Engineer: The target is a NinX family phage protein from Serratia: MVINTKCLAGKALNWAVAKALDIDMFINPFNEVMEKQPEHGPVRFEPSTNWGQCGPLIEQFEISLQPPTTRHLNFGRGRGRWEKIEHWTAIVPIQHTNQNDLKSIGELEIPNIGRATGPTPLIAICRAVVDAKLGESVTAPNDLLEAWWASVFNNGDIE

The starting antibody Fv, with each chain numbered sequentially, is: VH: EVQLVESGGGLVQPGGSLRLSCAASGFSVRKRAIHWVRQAPGKGLEWVASISARYGVPSYADSVKGRFTISADTSKNTAYLQMNSLRAEDTAVYYCARMRVGGYYSSSSDSYSHYWGQGTLVTVSS VL: DIQMTQSPSSLSASVGDRVTITCRASQSVRNNLAWYQQKPGKAPKLLIYSASNLASGVPSRFSGSRSGTDFTLTISSLQPEDFATYYCQQTRFPPITFGQGTKVEIK

In silico complex, binder last:
């Protein structure tokens, strides 16, 4: 089953990141992604909610991270309006150095190989890494698709 | 009391646009997804789109992909359905709803409740 | 996509009759199936959730059952207020899909 990368969340997003990073992992009976460890038991891999696991991705992929903001859109002749950006944006750049001058090849986003938004910085970063490594969609096992559908669209009803 | 109120329906020409609103009370649209379901006159129910504002995730029926955009403004506790490139077959009463989808049901009584608005009529006619 | 094939499309019955409406899913939906009643000009009203559980305030003459991918709504003794159209709905996977509906008319 195919899920658009921009729509990944929860266990499906964690799984997609593990796949993008080629992590030695398995899925336990609770549909949690488990990272195998060389000298101890496996640990839960959940970079979409765990800064300790998400934070290193910023340096590894040179992530540009933009917070929610309010910005002024200029329509010319002194006209404008304020726009709210209510999500985080994460960008995985193609190249970093100034010596590799950005030559636009048509209208491609040459400075990045992955871009995503999310309600948290962790979700935005994880989606951007998946976009860079796996592209605009992933094929997930049916159990993860079902978990994704239920968790994303049944959220927030816990005391 | 959970309540959903649709607005924004009306008469529009083919190719035109309308924006529907779904004002929610008694719960937060940040916490529960909103679904749009339509019913053409004399016809059955057809799911149109869903939005999870918490995760920034929309989902669309194939019949409306590329033409309709679902969104939410959590500060106004309101979901929106922007309908562009309207066709005669989009003529329907549009309901917004809160419902449980997928997964296993919890013991919470609120988990079993589905709430629907009264609907707003969209007519696409020359 | 999961198709929901509902039958019959319409029926006529007398007050007091036992009425059975069926819905077949094209693949497993587990218990993620609901039954709705809709009267003209009104929004759908939930009758049954999770295949077999009565919604709050629904009379006990309504019941739901499941056998694999086959689902049944039963009205044990039809009442005049049960004149309506009935829909099944699966919610296991997107797209959310409904049966075509069953119009129940009272003779």
């Amino acid at each position: 089953m195919v899920i658009n990368t921009k729509c990944l969340a929860g266990k499906a997003l964690n799984w997609a990141v593990a796949k993008a990073l080629d992590i030695d992992m398995f899925i336990n009976p609770f549909n949690e992604v488990m990272e195998k460890q060389p000298e101890h038991g496996p640990v839960r891999f959940e970079p979409s909610t765990n800064w300790g696991q998400c934070g290193p991705l910023i340096e590894q992929f040179e992530i540009s991270l933009q917070p929610p903001t309010t910005r002024h859109l200029n329509f010319g002749r002194g006209r404008g309006r304020w726009e709210k950006i209510e999500h985080w944006t994460a960008i995985v750049p193609i190249q970093h150095t100034n010596q590799n001058d950005l030559k636009s090849i048509g209208e491609l986003e040459i400075p990045n190989i992955g871009r995503a938004t999310g309600p948290t910085p962790l979700i935005a970063i994880c989606r951007a890494v998946v976009d860079a490594k796996l592209g605009e969609s992933v094929t997930a096992p049916n159990d993860l698709l079902e978990a994704w559908w239920a968790s994303v669209f049944n959220n927030g009803d816990i005391e | 009391e959970v309540q959903l109120v649709e607005s924004g329906g009306g008469l529009v020409q083919p190719g035109g646009s309308l924006r529907l609103s779904c004002a929610a009370s008694g719960f937060s649209v940040r916490k529960r997804a909103i679904h749009w379901v339509r019913q053409a006159p004399g016809k059955g129910l057809e799911w149109v789109a869903s939005i999870s504002a918490r995760y920034g995730v929309p989902s669309y029926a194939d019949s409306v992909k590329g033409r309709f955009t679902i969104s939410a403004d959590t500060s106004k506790n309101t979901a929106y359905l922007q309908m562009n490139s309207l066709r005669a077959e989009d003529t329907a009463v549009y309901y917004c709803a809160r419902m449980r989808v997928g997964g296993y049901y919890s013991s919470s009584s609120d988990s079993y409740s589905h709430y629907w608005g009264q609907g707003t009529l969209v007519t696409v006619s020359s | 996509d999961i198709q929901m094939t509902q039958s019959p499309s319409s029926l006529s019955a007398s007050v007091g009759d036992r009425v059975t409406i069926t819905c077949r899913a094209s693949q497993s939906v587990r218990n993620n199936l609901a039954w709705y009643q809709q009267k003209p000009g009104k929004a759908p009203k939930l009758l049954i959730y999770s295949a077999s559980n009565l919604a709050s305030g629904v009379p006990s003459r309504f019941s739901g059952s499941r056998s694999g991918t086959d689902f049944t709504l039963t009205i044990s003794s039809l009442q005049p207020e049960d004149f309506a159209t009935y829909y099944c709905q699966q919610t296991r996977f997107p797209p959310i899909t409904f049966g075509q509906g069953t119009k129940v008319e009272i003779k």

How does it sit?

Analyst: Every structure and binding outcome here is a model's prediction, not a measurement. With H: marking the heavy chain and L: the light, H:Ala33, H:Ser50, H:Ser52, H:Val57 and H:Val101 surround the target's Phe153. CDR-L3 and H:Val101 cover its Trp149, while L:Arg30 and L:Arg92 form salt bridges with its Glu146.

Engineer: What does the first round, H:Lys31Leu in CDR-H1, do?

Analyst: It is predicted to be harmless. A backbone hydrogen bond to the target's Gly156 gives way to one with Asn155, suggesting the lysine side chain matters little. The starting design remains the current lead.

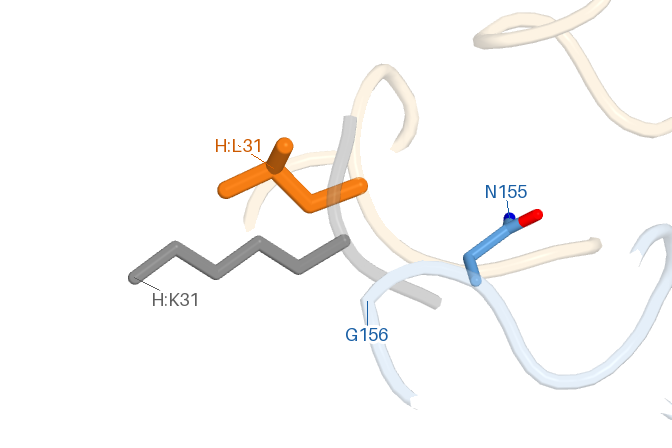
H:Lys31Leu beside the target's Asn155 and Gly156, with the old side chain gray, the new one orange and target residues blue. Each close-up shows one of several predicted models, with close polar atoms joined by dashes; the description keeps to bonds found in a majority of the models.

Engineer: And H:Gly56Ile in CDR-H2?

Analyst: This substitution is predicted to strengthen binding. Glycine has no lasting contact, whereas isoleucine rests against the target's His87, Gly118 and Pro119, probably burying unused surface. H:Arg54 also gains a hydrogen bond to the backbone of the target's Asn155. This becomes the current lead.

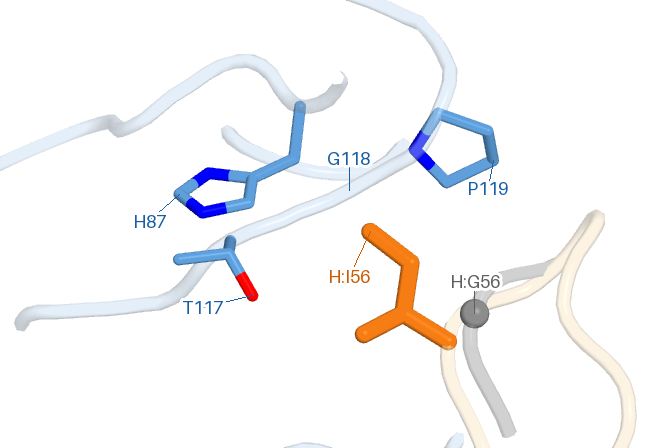
H:Gly56Ile with the target's His87, Thr117, Gly118 and Pro119.

Engineer: What about H:Tyr105Phe in CDR-H3?

Analyst: Binding is predicted to stay about the same. Tyrosine only grazes the target's Ile158 and phenylalanine makes no consistent contact, so the hydroxyl seems dispensable. The current lead stands.

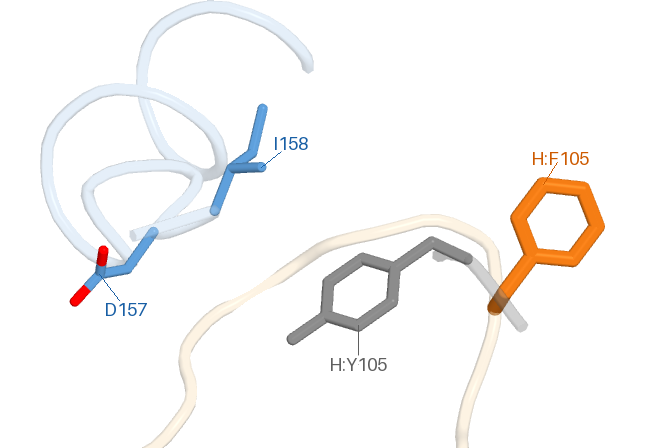
H:Tyr105Phe near the target's Asp157 and Ile158.

Engineer: How does H:Arg30Pro + H:Gly102Ser fare?

Analyst: The pair is predicted to weaken binding and is dropped. Position 30, in CDR-H1, skims the target's Asn155 either way. In CDR-H3, serine improves on glycine's faint contacts, hydrogen bonding to the target's Glu146 and meeting Ala150. The contacts don't explain the loss, though either substitution could restrict its loop.

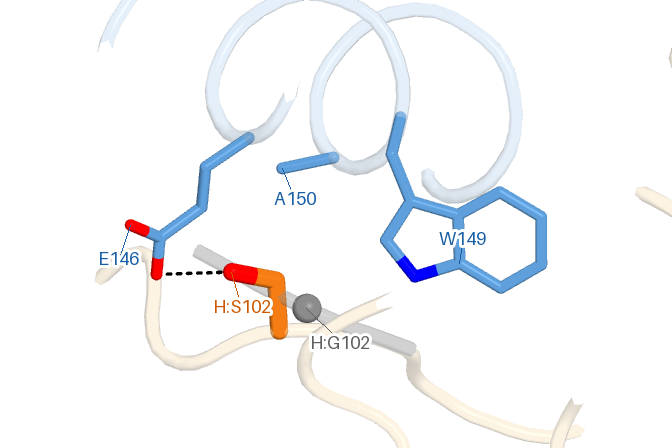
H:Gly102Ser with the target's Glu146, Trp149 and Ala150.

Engineer: What happens with H:Ser52Val in CDR-H2?

Analyst: The variant is predicted to bind far more weakly and is discarded. Serine lies against the target's Val152 and Phe153, hydrogen bonding to the Val152 backbone and to Asn155. With valine, no reliable binding arrangement emerges. The site probably needs a small hydrogen-bonding side chain.

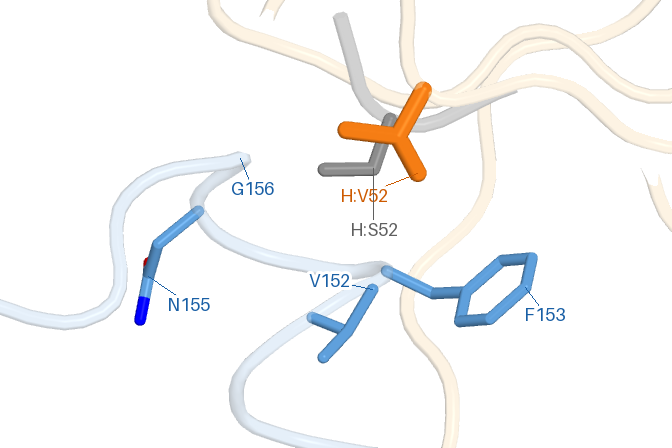
H:Ser52Val among the target's Val152, Phe153, Asn155 and Gly156.

Engineer: And H:Ser52Pro + L:Arg30Leu?

Analyst: Together they are predicted to be very harmful, and neither is kept. The antibody's placement becomes uncertain. Proline also lacks serine's hydroxyl, while leucine in CDR-L1 cannot form the salt bridge to the target's Glu146. Since changing position 52 alone can be this damaging, the cost of leucine is unknown.

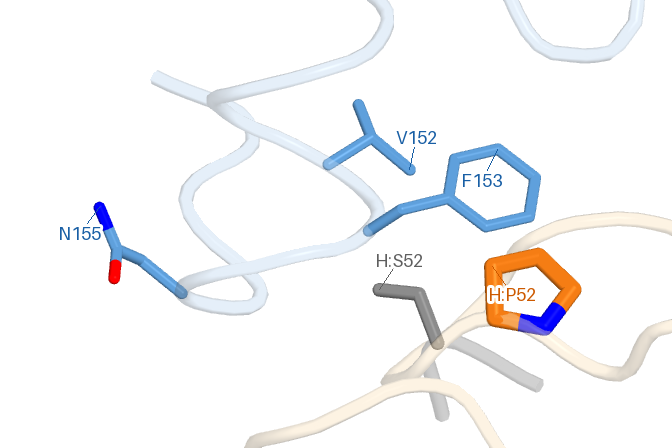
H:Ser52Pro beside the target's Val152, Phe153 and Asn155.

Engineer: What comes of H:Ile56Phe + L:Phe93Ser?

Analyst: This round is predicted to weaken binding greatly, so the current lead stays. Phenylalanine at heavy position 56 loses isoleucine's contacts, and serine in CDR-L3 only brushes the target's Leu145 and Glu146, which the ring had covered. The antibody shifts, and H:Ser52 and H:Arg54 lose their hydrogen bonds. Lost packing at either site could be responsible.

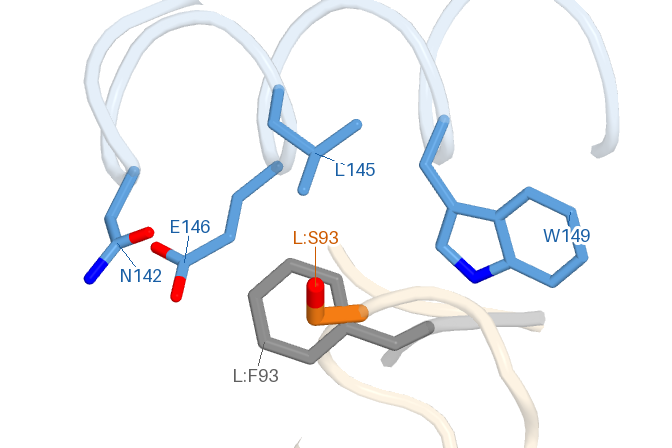
L:Phe93Ser with the target's Asn142, Leu145, Glu146 and Trp149.

Engineer: How about H:Arg54His in CDR-H2?

Analyst: That is predicted to be helpful, and it joins the current lead. Arginine's packing and hydrogen bond at the target's Asn155 give way to histidine lying against Pro119, while L:Pro94 picks up the target's Met1. A compact ring may suit the proline surface better than a long, flexible charged chain.

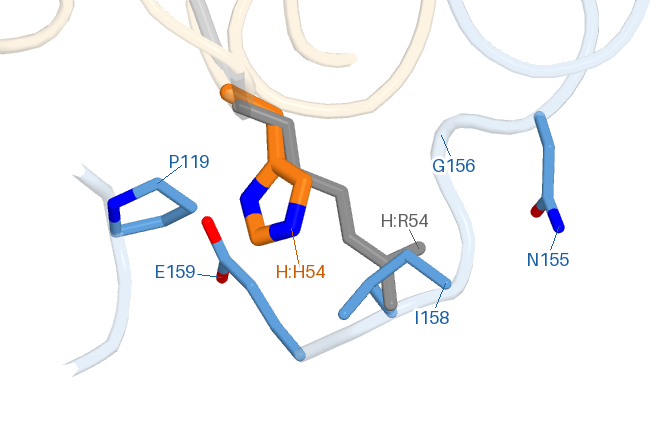
H:Arg54His with the target's Pro119, Asn155, Gly156, Ile158 and Glu159.

Engineer: What does H:Ser50Arg do in the same loop?

Analyst: It is predicted to weaken binding severely and is not carried forward. Serine sits against the target's Phe153, and the arginine variant has no dependable bound structure. There is probably no room for a large, charged side chain beside that ring.

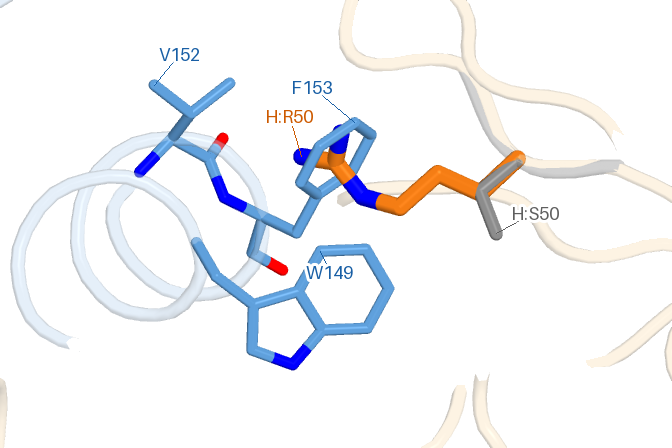
H:Ser50Arg, laid onto the earlier design's pose, with the target's Trp149, Val152 and Phe153.

Engineer: And H:Met99Trp in CDR-H3?

Analyst: The design is predicted to bind more weakly, so methionine stays. It lightly touches the target's Phe153 and Asn154, while tryptophan keeps only the faint Asn154 contact. H:Lys31 also loses its backbone bond to the target's Gly156. The added bulk may disturb neighboring loops.

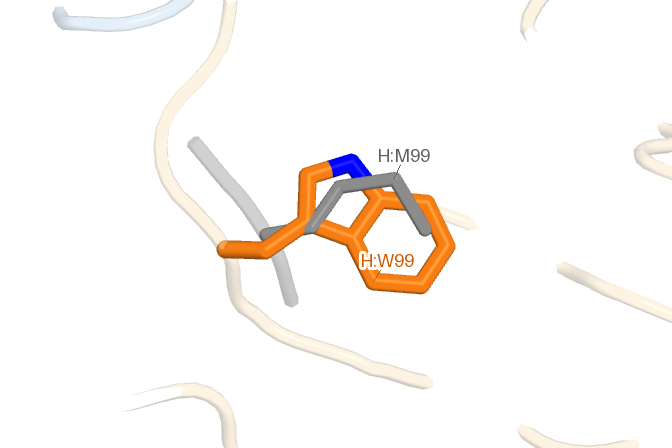
H:Met99Trp, with no target residue close enough to be drawn.

Engineer: Where does H:Ser59His + H:Gly102Arg lead?

Analyst: The combination is predicted to be highly harmful and is set aside. Histidine in CDR-H2 keeps serine's contact with the target's Phe153, and arginine settles against its Asn154. H:Lys31 again loses its backbone bond, but that hardly explains so large a drop. Both variants replacing H:Gly102 fare worse, though each carries another substitution.

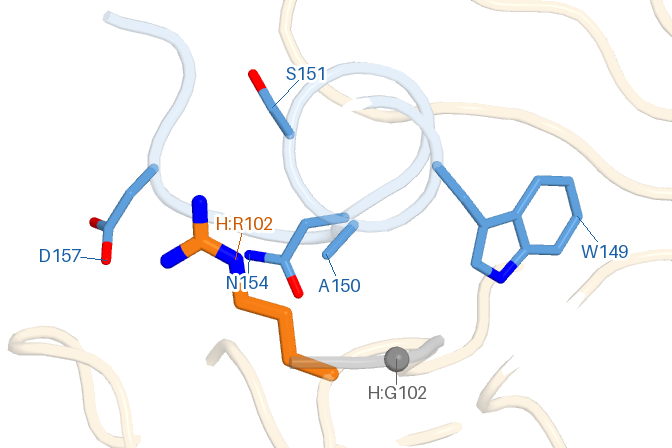
H:Gly102Arg with the target's Trp149, Ala150, Ser151, Asn154 and Asp157.

Engineer: What about H:Arg30Lys?

Analyst: It is predicted to be harmless, leaving the current lead unchanged. Both side chains are positive and just reach the target's Glu86. The H:Lys31 backbone bond disappears, as do the contacts of H:His54 with the target's Pro119 and H:Tyr55 with its Ile123, so none looks essential.

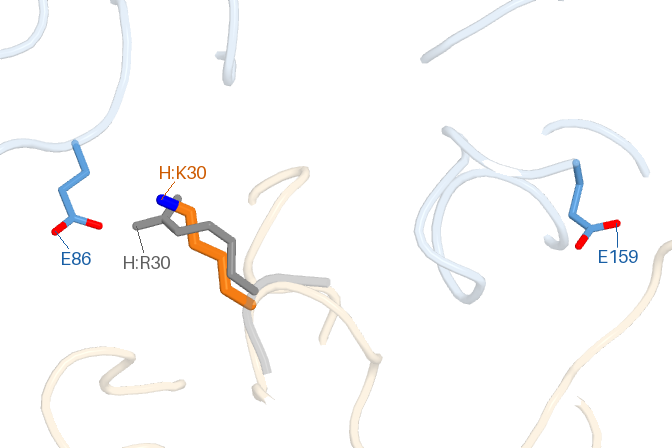
H:Arg30Lys near the target's Glu86 and Glu159.

Engineer: And H:Arg100Glu in CDR-H3?

Analyst: It is predicted to bind much more weakly and is rejected. Arginine rests against the target's Asn154, and with glutamate the complex cannot be modelled with confidence. The target's Asp157 and Glu159 follow closely in sequence, so charge repulsion is plausible but unproven.

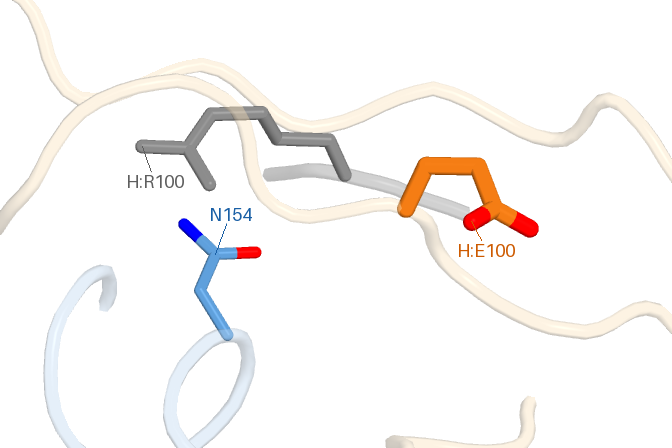
H:Arg100Glu, laid onto the earlier design's pose, beside the target's Asn154.

Engineer: How does H:Lys31Pro turn out?

Analyst: It is predicted to weaken binding, and lysine is retained. The backbone bond to the target's Gly156 is replaced by a glancing contact with Asn155, and L:Pro94 leaves the target's Met1. Since leucine is tolerated here, proline's rigid backbone and missing amide hydrogen are the likely problem.

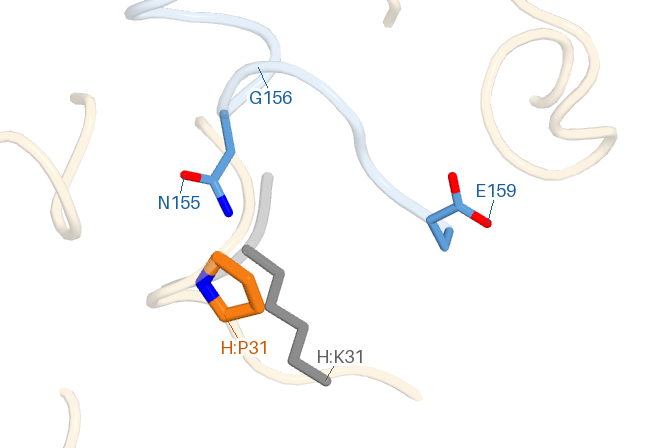
H:Lys31Pro with the target's Asn155, Gly156 and Glu159.

Engineer: What about H:Ser59Ile + H:Tyr105Ser?

Analyst: The pair is predicted to strengthen binding and enters the current lead. Isoleucine keeps the contact with the target's Phe153 and adds Trp149, although L:Pro94 loses the target's Met1. Position 105 has no stable contact before or after. Hydrophobic packing against both rings is a plausible reason, but neither substitution is tested alone.

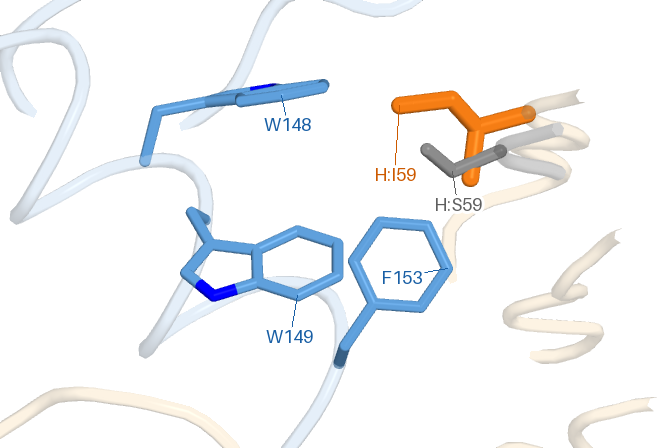
H:Ser59Ile with the target's Trp148, Trp149 and Phe153.

Engineer: Which design is best overall?

Analyst: The one carrying H:Arg54His + H:Gly56Ile + H:Ser59Ile + H:Tyr105Ser. It has a confidently modelled interface and is predicted to bind far more tightly than the start.

Its sequence is: VH: EVQLVESGGGLVQPGGSLRLSCAASGFSVRKRAIHWVRQAPGKGLEWVASISAHYIVPIYADSVKGRFTISADTSKNTAYLQMNSLRAEDTAVYYCARMRVGGYSSSSSDSYSHYWGQGTLVTVSS VL: DIQMTQSPSSLSASVGDRVTITCRASQSVRNNLAWYQQKPGKAPKLLIYSASNLASGVPSRFSGSRSGTDFTLTISSLQPEDFATYYCQQTRFPPITFGQGTKVEIK

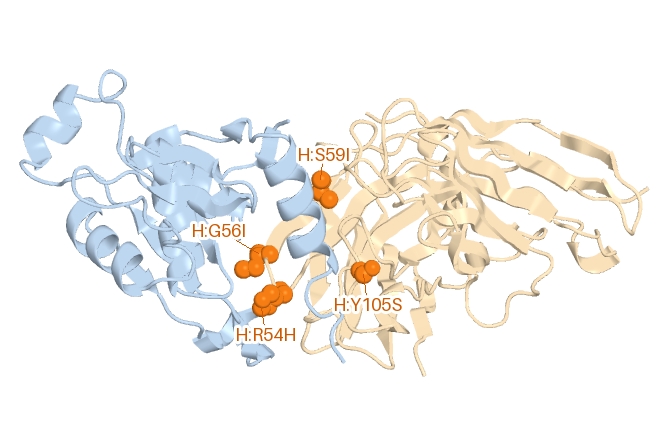
The whole final complex, with the target pale blue, the binder pale orange and side chains that differ from the start as orange spheres.

Engineer: So what does this target want from a binder?

Analyst: The predictions favor nonpolar cover for the target's Trp149 and Phe153, supplied by H:Val57, H:Ile59, H:Val101, L:Pro94 and L:Ile96, with small serines at heavy positions 50 and 52. Around the target's His87 and Pro119, they favor H:Ile56 and the compact ring of H:His54.

The best design also places L:Phe93 on the target's Leu145 and H:Arg100 on its Asn154. Its arginines meet the target's acids: L:Arg30 and L:Arg92 at Glu146, H:Arg30 at Glu86 and H:Arg32 at Asp157.

In the heavy chain, the predictions argue against bulk at 50 or 99, losing the serine at 52, proline at 31 and negative charge at 100. More tentatively, they favor leaving H:Gly102 alone.